Biochemist: Which surface of the target, a MaoC-like domain-containing protein, does this nanobody cover?

Structural biologist: A patch of strands and the loops beside them. The structures are predictions, and every effect on binding comes from computation rather than experiment.

Biochemist: The target's sequence is: MKKGKTFDEIQVGDTASFTIEITEKMHREFENLSEDESPVHTDDVFAKKSGFDKKIGYAFLLTSFLSRLYGMYLPGGTSVCLKQETSFPNPYYVGDTISVEAEVIRKIASTRIAEIRTRMKRQNGKLVLSGLGAIKLLS

The starting nanobody is: EVQLVESGGGLVQAGGSLRLSCAASGSISGIDDMGWYRQAPGKQRVVVASITSLGLIYYSNSVKGRFTISRDNAKNTVYLQMNSLKPEDTAVYYCWLTSEDQEEYWGQGTQVTVSS

Predicted complex (target, then binder):
């Protein structure tokens, strides 16, 4: 487990990154957890009729990896997410390798909040998540 | 205008090696991802390897362990070292990149032919 940063240690411009291989197991586990059985996620025929290559990945499964980002990578350590803005400009699919890249873009001393920008992309460079989080550092 | 210039393709015997390079030139507002696709005769163009500006790397399963991608951000250049080449690696290889604005740019392609 990587040591997290305190508020005084974190700096604007700090980055973190990792990759995720999206597996059928992950997709099914999120389906079961969320109980979202909508056909765009579960039925290739329906998804193709809707203009996608096949059934699409869950947008909120991607957001779950923001929890991994904030809790384990940037800032890591003792922190709490207070606000998250997220957009999903393109679909992703089971079998994709997703890059997660984040940067601290602002820190606010009075509240001990770091604002962290995140981008997630498929192996072909298509952006699947763009986000901005307000993360309070407790230490 | 953006131009991508590939080099390093050619004919090689199975088991051999080739190194592809691709330099980007022109007015680019910021390079994000760079990489290589390939297209074998009668098949779809597929991603072979990619590398982000922060150095995260993807390889397709068919090339893992044999190919190595790298980039030189100062020269806006991406490289593909191809070792242990097999006849099934025969294809036109395309350099590609994306800008920070999500624009895609493609090279004209370079032929790689692996003879048995």
């Amino acid at each position: 487990m990587k040591k997290g940063k305190t508020f005084d240690e974190i700096q604007v411009g700090d980055t973190a990154s990792f990759t995720i291989e999206i597996t059928e197991k992950m997709h099914r586990e999120f389906e079961n957890l969320s109980e979202d059985e909508s056909p765009v996620h579960t039925d290739d025929v329906f998804a193709k009729k809707s203009g996608f290559d096949k059934k699409i990945g869950y947008a909120f499964l991607l957001t779950s990896f923001l929890s991994r980002l904030y809790g384990m990578y940037l800032p890591g350590g003792t922190s709490v997410c207070l606000k998250q803005e997220t957009s999903f400009p393109n679909p992703y699919y089971v079998g994709d390798t997703i890059s997660v890249e984040a940067e601290v873009i602002r820190k606010i001393a009075s509240t001990r909040i770091a604002e962290i920008r995140t981008r997630m992309k498929r192996q072909n460079g298509k952006l699947v998540l763009s986000g901005l989080g307000a993360i309070k550092l407790l230490s | 205008e953006v131009q991508l210039v590939e080099s390093g393709g050619g004919l090689v015997q199975a088991g051999g090696s080739l190194r592809l390079s691709c330099a980007a030139s022109g007015s680019i507002s910021g390079i994000d991802d760079m990489g290589w696709y390939r297209q074998a005769p009668g098949k779809q163009r597929v991603v072979v390897a990619s590398i982000t500006s922060l150095g995260l790397i993807y390889y397709s399963n068919s090339v893992k362990g044999r190919f190595t991608i790298s980039r030189d951000n100062a020269k806006n250049t991406v490289y593909l070292q191809m070792n242990s080449l097999k006849p099934e690696d025969t294809a036109v290889y395309y350099c590609w990149l994306t800008s920070e604005d999500q624009e895609e740019y493609w090279g004209q392609g370079t032929q790689v032919t692996v003879s048995s």

Numbering runs sequentially along each chain. Each design mutates the best design so far, initially this nanobody. What do S50H and Y58F together do to binding?

Structural biologist: They weaken predicted binding sharply. In the binder's CDR2, Ser50 hydrogen-bonds to the backbone of target Gln123, while Tyr58 rests against target Thr97 and Gln123. The mutant has no reliable placement, and neither mutation can be singled out.

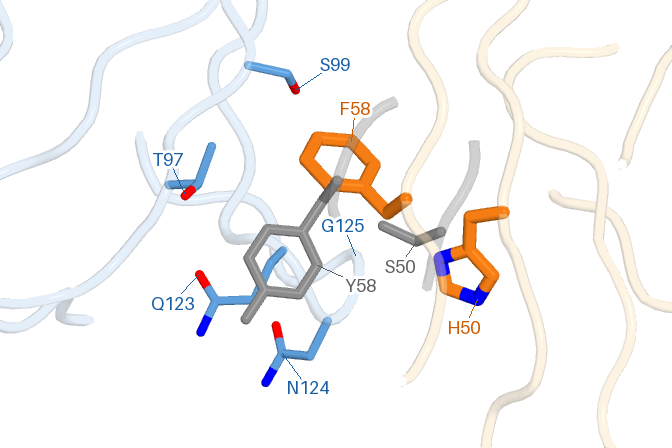
S50H and Y58F near target Thr97 and Gln123, with old side chains gray, new ones orange and target residues blue. The close-ups each come from a single predicted structure, whose polar contacts are dashed; only those that persist from model to model count as bonds in the text.

Biochemist: Assume D33K and L56Y are introduced instead. Is binding predicted to drop?

Structural biologist: Yes, steeply. Binder Asp33, in CDR1, forms a salt bridge with target Lys121, and binder Leu56, in CDR2, lies across target Ser17, Phe18, Thr19, Ser99 and Glu101. Charge repulsion or tyrosine's bulk could be responsible, but the new arrangement is uncertain.

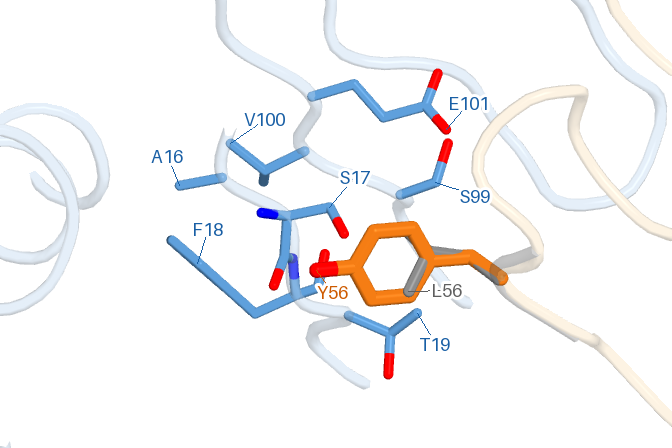
L56Y, overlaid on the earlier pose, near target Ser17, Thr19 and Glu101.

Biochemist: True or false: D33M with W96S strengthens binding.

Structural biologist: True, predicted binding improves. Binder Met33 gives up the salt bridge but touches target Lys121 and Gly125. In CDR3, Ser96 loses tryptophan's contacts with target Asn124 and Gly125. New hydrogen bonds join binder Tyr37 to target Asn124's backbone, and binder Leu54's backbone to target Glu101. Perhaps the loop settles closer. Both mutations are kept.

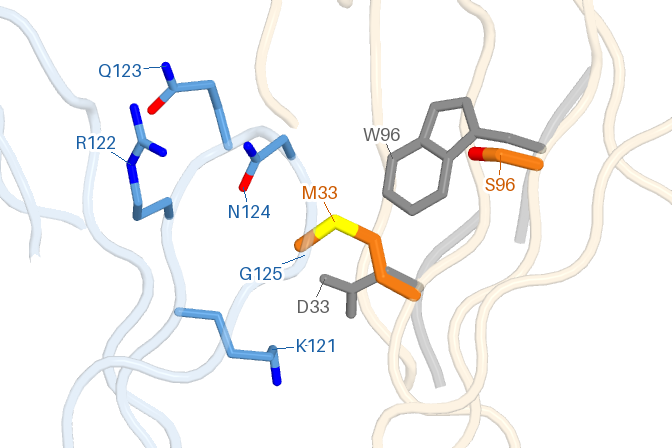
D33M and W96S near target Lys121, Asn124 and Gly125.

Biochemist: What does adding T98V do?

Structural biologist: It strengthens predicted binding. Binder Thr98, in CDR3, only grazes target Gly125, whereas valine nestles against it. Binder Met33 now reaches target Gln123 and Asn124, and binder Gln102 hydrogen-bonds to the Gly125 backbone. Replacing a hydroxyl with a methyl probably suits the flat surface glycine exposes. This becomes the best design so far.

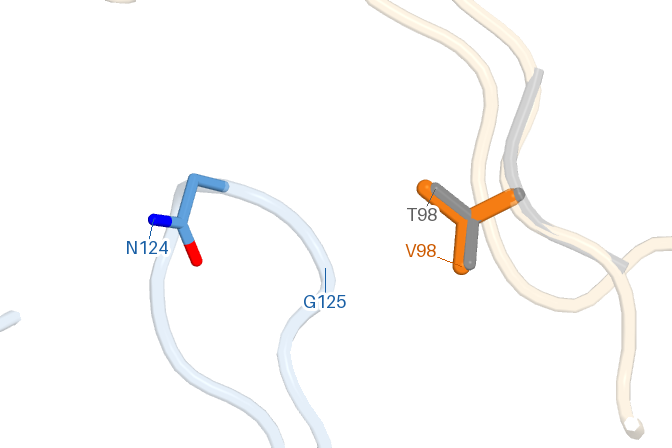
T98V beside target Asn124 and Gly125.

Biochemist: Assume L56T and S96W come next. Is binding expected to fall?

Structural biologist: Yes, a long way. Binder Thr56 trades leucine's broad contact for hydrogen bonds to target Ser17 and Glu101, still touching Ser99. Binder Trp96 regains target Asn124 and Gly125, but binder Met33 loses target Gln123 and Asn124, and binder Leu54 loses its backbone hydrogen bond. This pair alone cannot show which mutation costs more.

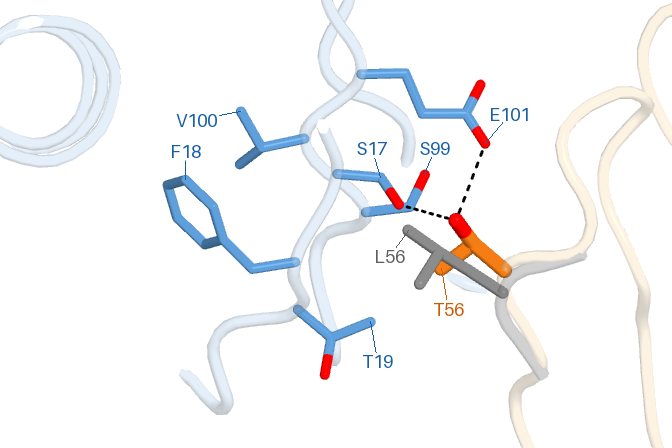
L56T near target Ser17, Ser99 and Glu101.

Biochemist: True or false: L54Y with L56D strengthens binding.

Structural biologist: False; modelled binding is much weaker, with no dependable pose. Both CDR2 leucines lean on target Glu101. Aspartate may repel that carboxylate, or tyrosine may crowd it.

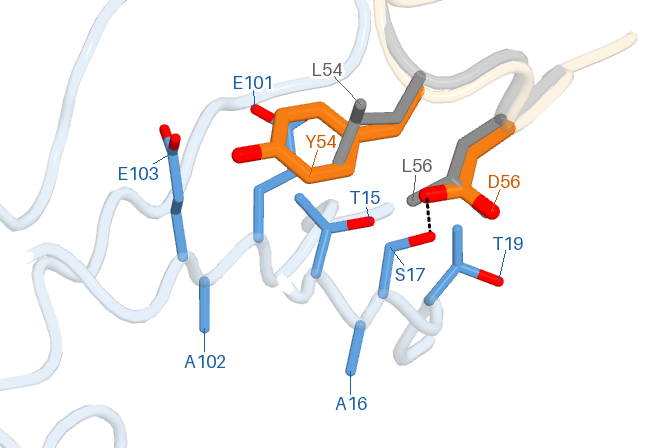
L54Y and L56D near target Ser17, Thr19 and Glu101.

Biochemist: What do T52W and V98H do?

Structural biologist: They greatly weaken predicted binding. Binder Thr52, in CDR2, touches and hydrogen-bonds to target Glu101, while binder Val98 meets target Gly125. Both replacements are bulky rings that may not fit, though the complex is too uncertain to show a clash.

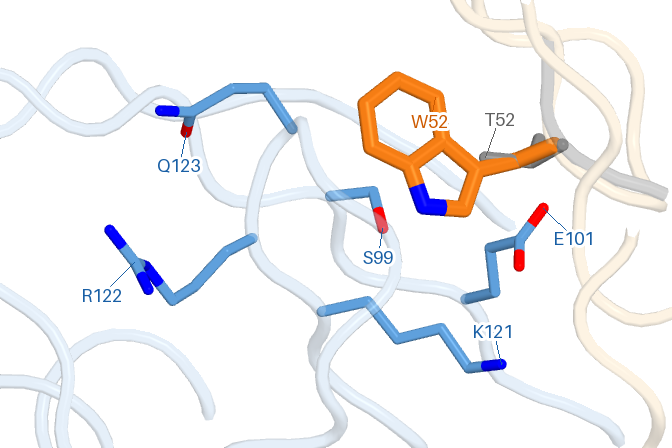
T52W near target Ser99, Glu101 and Lys121.

Biochemist: Assume D32N alone. Is binding predicted to drop?

Structural biologist: Yes, heavily, and no convincing pose remains. In the best design so far, CDR1's Asp32 forms salt bridges with target Arg119 and Lys121. Asparagine keeps the shape but removes the charge, so the charge appears to be what matters.

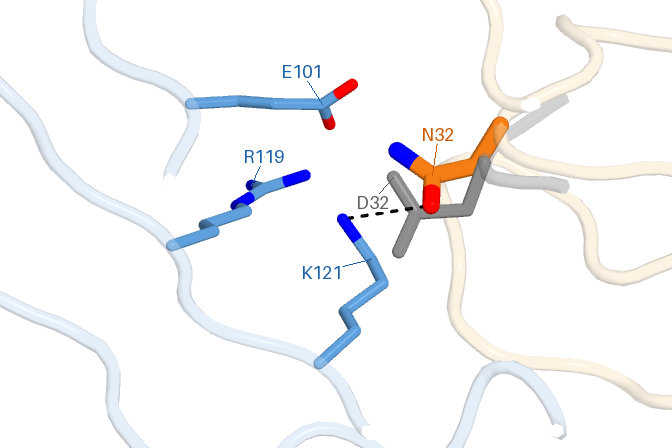
D32N near target Arg119 and Lys121.

Biochemist: True or false: L54D with L56S improves binding.

Structural biologist: False; it is predicted to be far weaker, and the nanobody's position is unresolved. The pair removes the leucines' nonpolar cover from the target's strands and puts an acid near target Glu101. Either effect could hurt.

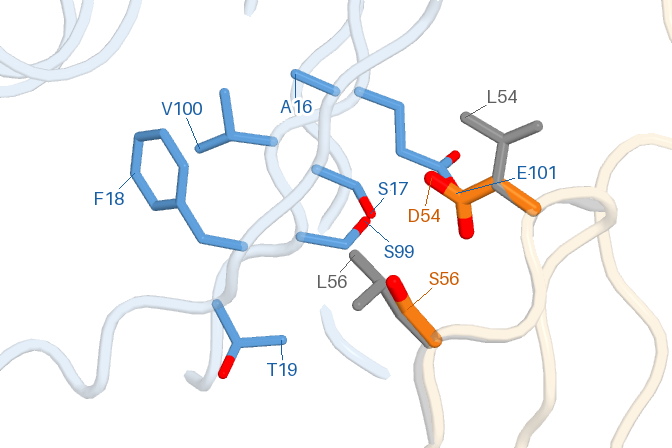
L54D and L56S, superimposed on the earlier pose, near target Ser17, Ser99 and Glu101.

Biochemist: What happens with Y58F and V98L?

Structural biologist: Computed binding falls sharply. Binder Tyr58, against target Thr97 and Gln123, loses its hydroxyl, and binder Val98, against target Gly125, grows longer. Both designs containing Y58F lack a credible pose, but each carries another mutation, so the hydroxyl's role stays open.

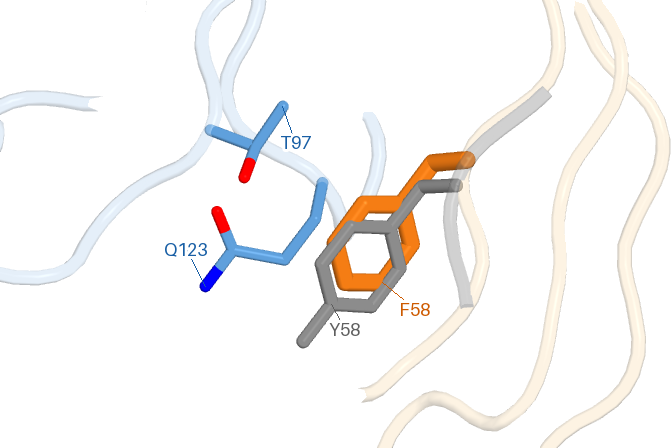
Y58F beside target Thr97 and Gln123.

Biochemist: Assume S96W by itself. Is binding expected to drop?

Structural biologist: Yes, greatly. Tryptophan touches target Asn124 and Gly125, where serine has no lasting contact. But binder Met33 shifts from target Gln123 and Asn124 to Lys121, and binder Asp32 loses its bridge to target Arg119. The large ring seems to disturb better interactions, which could also account for the decline when it accompanies L56T.

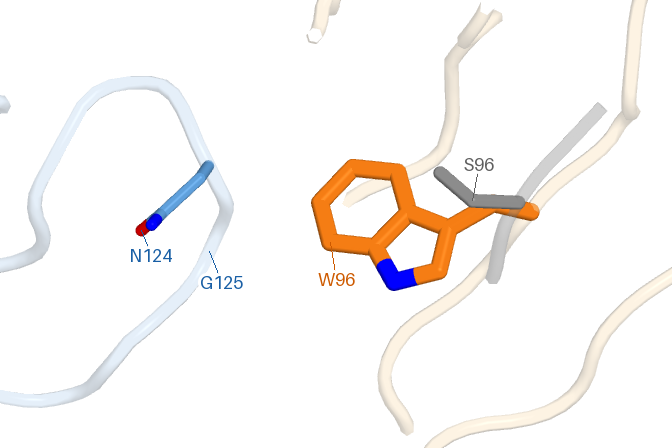
S96W beside target Asn124 and Gly125.

Biochemist: True or false: S50G strengthens binding.

Structural biologist: False; predicted binding is much worse, without a trustworthy placement. Glycine lacks the hydroxyl that binder Ser50 offers to the backbone of target Gln123, and it may also loosen the binder's own backbone.

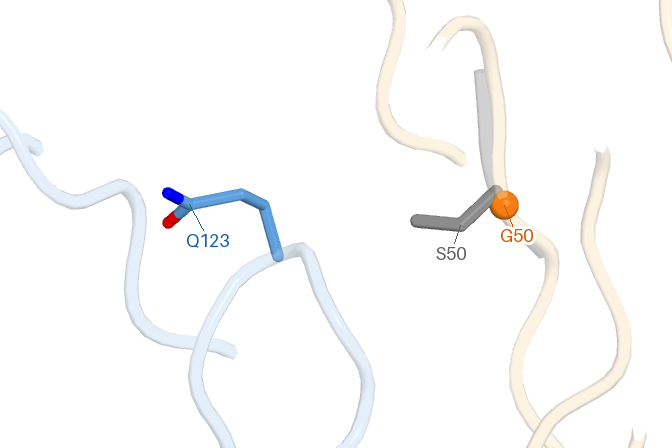
S50G beside target Gln123.

Biochemist: What do S50N and G55S do?

Structural biologist: They weaken modelled binding severely, leaving the pose in doubt. Asparagine can hydrogen-bond, but may be too long to replace binder Ser50 against target Gln123. Binder Gly55, in CDR2, only brushes target Glu101, though serine there might strain the turn.

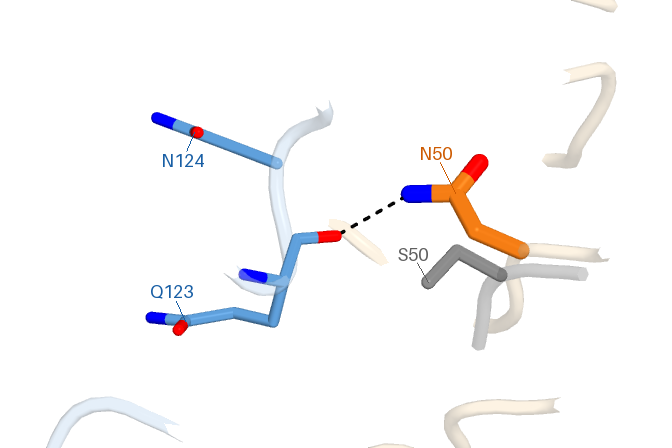
S50N near target Gln123 and Asn124.

Biochemist: Assume T52R and E104K. Is binding predicted to drop?

Structural biologist: Yes, steeply, and no clear complex emerges. Arginine is far longer than binder Thr52, which bonds to target Glu101. Binder Glu104, in CDR3, forms a salt bridge with target Lys126, which a lysine would probably repel.

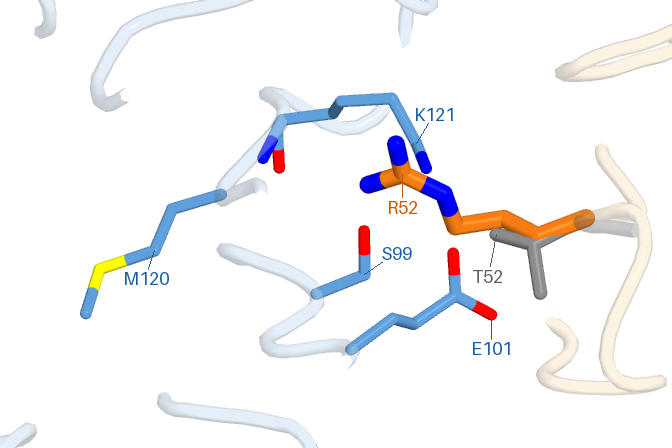
T52R, placed on the earlier pose, near target Glu101 and Lys121.

Biochemist: True or false: M33K helps binding.

Structural biologist: False; expected binding is far weaker, with no settled pose. Binder Met33 lies along target Gln123, Asn124 and Gly125. Lysine has similar reach but brings positive charge near target Lys121, a plausible problem in the earlier D33K design too.

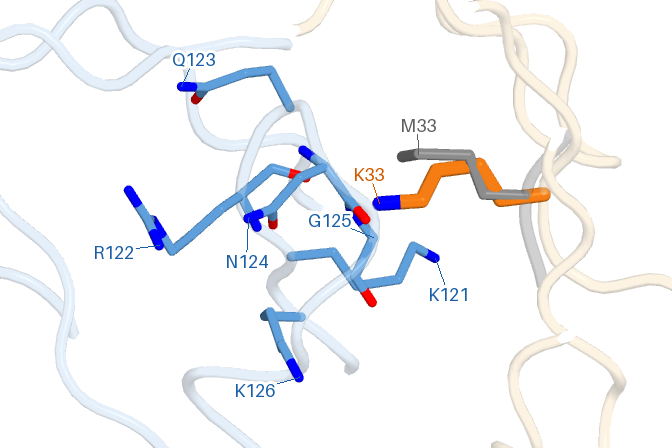
M33K, overlaid on the earlier pose, near target Lys121, Gln123 and Gly125.

Biochemist: What do S53G and L56M do?

Structural biologist: They reduce predicted binding greatly. In CDR2, Gly53 loses serine's faint contact with target Glu101. Binder Met56 keeps most of leucine's contacts but misses target Ser99, and binder Leu54's backbone bond to Glu101 disappears. These modest changes don't readily explain so large a drop.

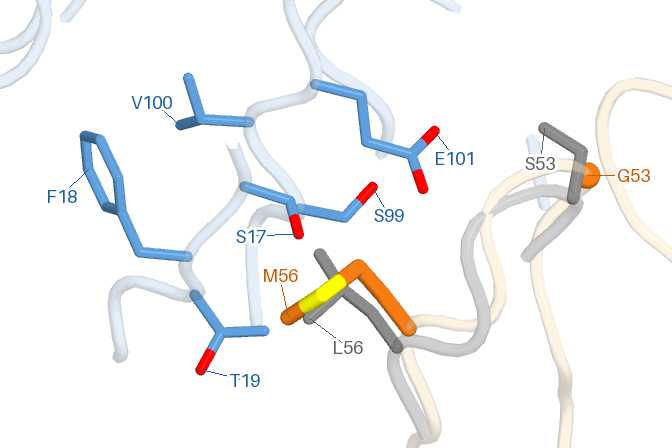
S53G and L56M near target Ser17, Ser99 and Glu101.

Biochemist: Assume T52K alone. Is binding expected to fall?

Structural biologist: Yes, sharply, and the placement becomes unreliable. Lysine might seem a natural partner for target Glu101, yet it cannot stand in for binder Thr52's short hydrogen bond. Taken with the tryptophan and arginine designs, this suggests little room there.

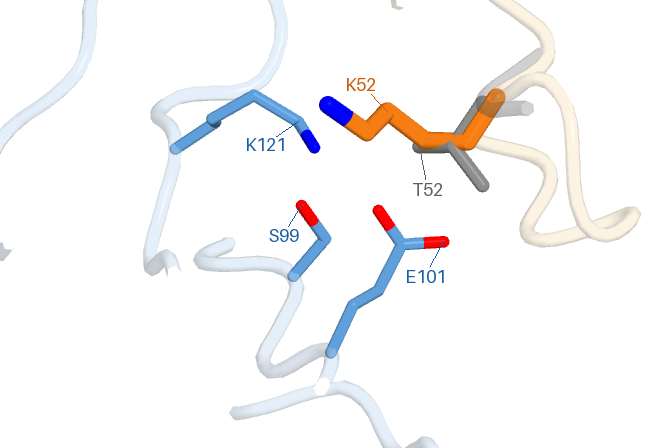
T52K, superimposed on the earlier pose, near target Glu101 and Lys121.

Biochemist: True or false: M33T with L56T strengthens binding.

Structural biologist: True, predicted binding improves, and both are kept. Binder Thr33 retains only target Gly125 from methionine's contacts. Binder Thr56 covers less than leucine, but touches target Ser99 and hydrogen-bonds to Glu101. The backbone bonds from binder Leu54 to target Glu101 and binder Glu100 to target Arg119 vanish. Compact, polar side chains may suit this surface, but the contacts don't fully explain the gain, and neither mutation earns sole credit.

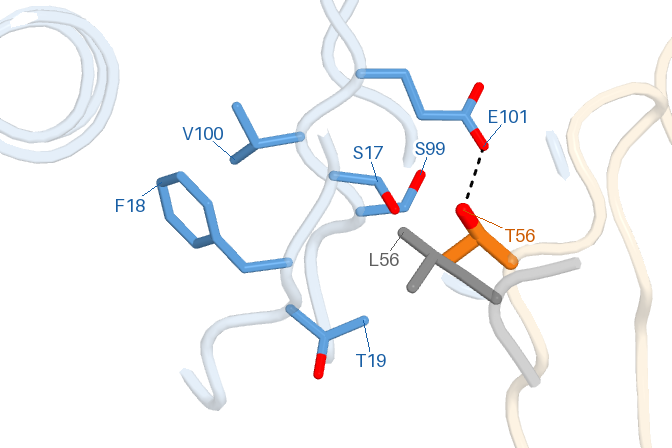
L56T near target Ser99 and Glu101.

Biochemist: Which design is best overall?

Structural biologist: That one, carrying D33T, L56T, W96S and T98V. Its predicted binding is far better than the start's, and the modelled interface is moderately confident.

Its sequence is: EVQLVESGGGLVQAGGSLRLSCAASGSISGIDTMGWYRQAPGKQRVVVASITSLGTIYYSNSVKGRFTISRDNAKNTVYLQMNSLKPEDTAVYYCSLVSEDQEEYWGQGTQVTVSS

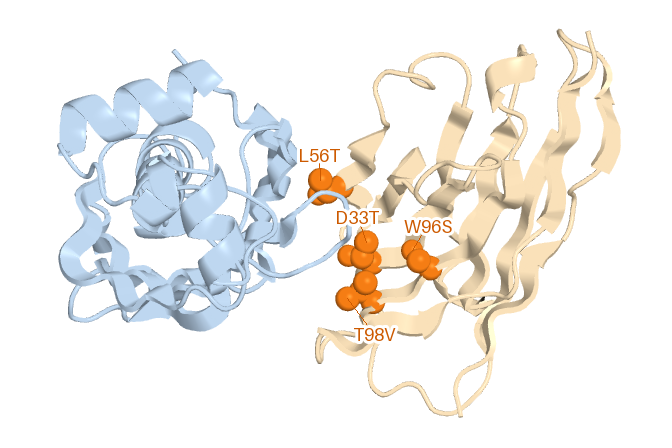
The final complex, with the target pale blue, the binder pale orange and side chains that differ from the start as orange spheres.

Biochemist: So what does this target want from a binder?

Structural biologist: The predictions favor an acid at binder position 32 facing target Arg119 and Lys121, and small hydroxyl side chains at 50 and 52 for target Gln123's backbone and Glu101. Around target Gly125 they favor valine at binder 98, an uncharged residue at 33 and a small one at 96. Threonine at 56, paired with threonine at 33, suits target Ser99 and Glu101.

The best design also keeps binder Leu54 against target Glu101, binder Tyr58 and framework Val47 against target Gln123, binder Gln102 bonded to the target backbone at Gly125 and Leu127, and binder Glu104 paired with target Lys126, though none is varied alone.

The predictions argue against lysine at binder 33, long or bulky residues at 52, and losing the charge at 32 or the hydroxyl at 50. They also disfavor tryptophan at 96, whose extra contacts appear to come at its neighbours' expense.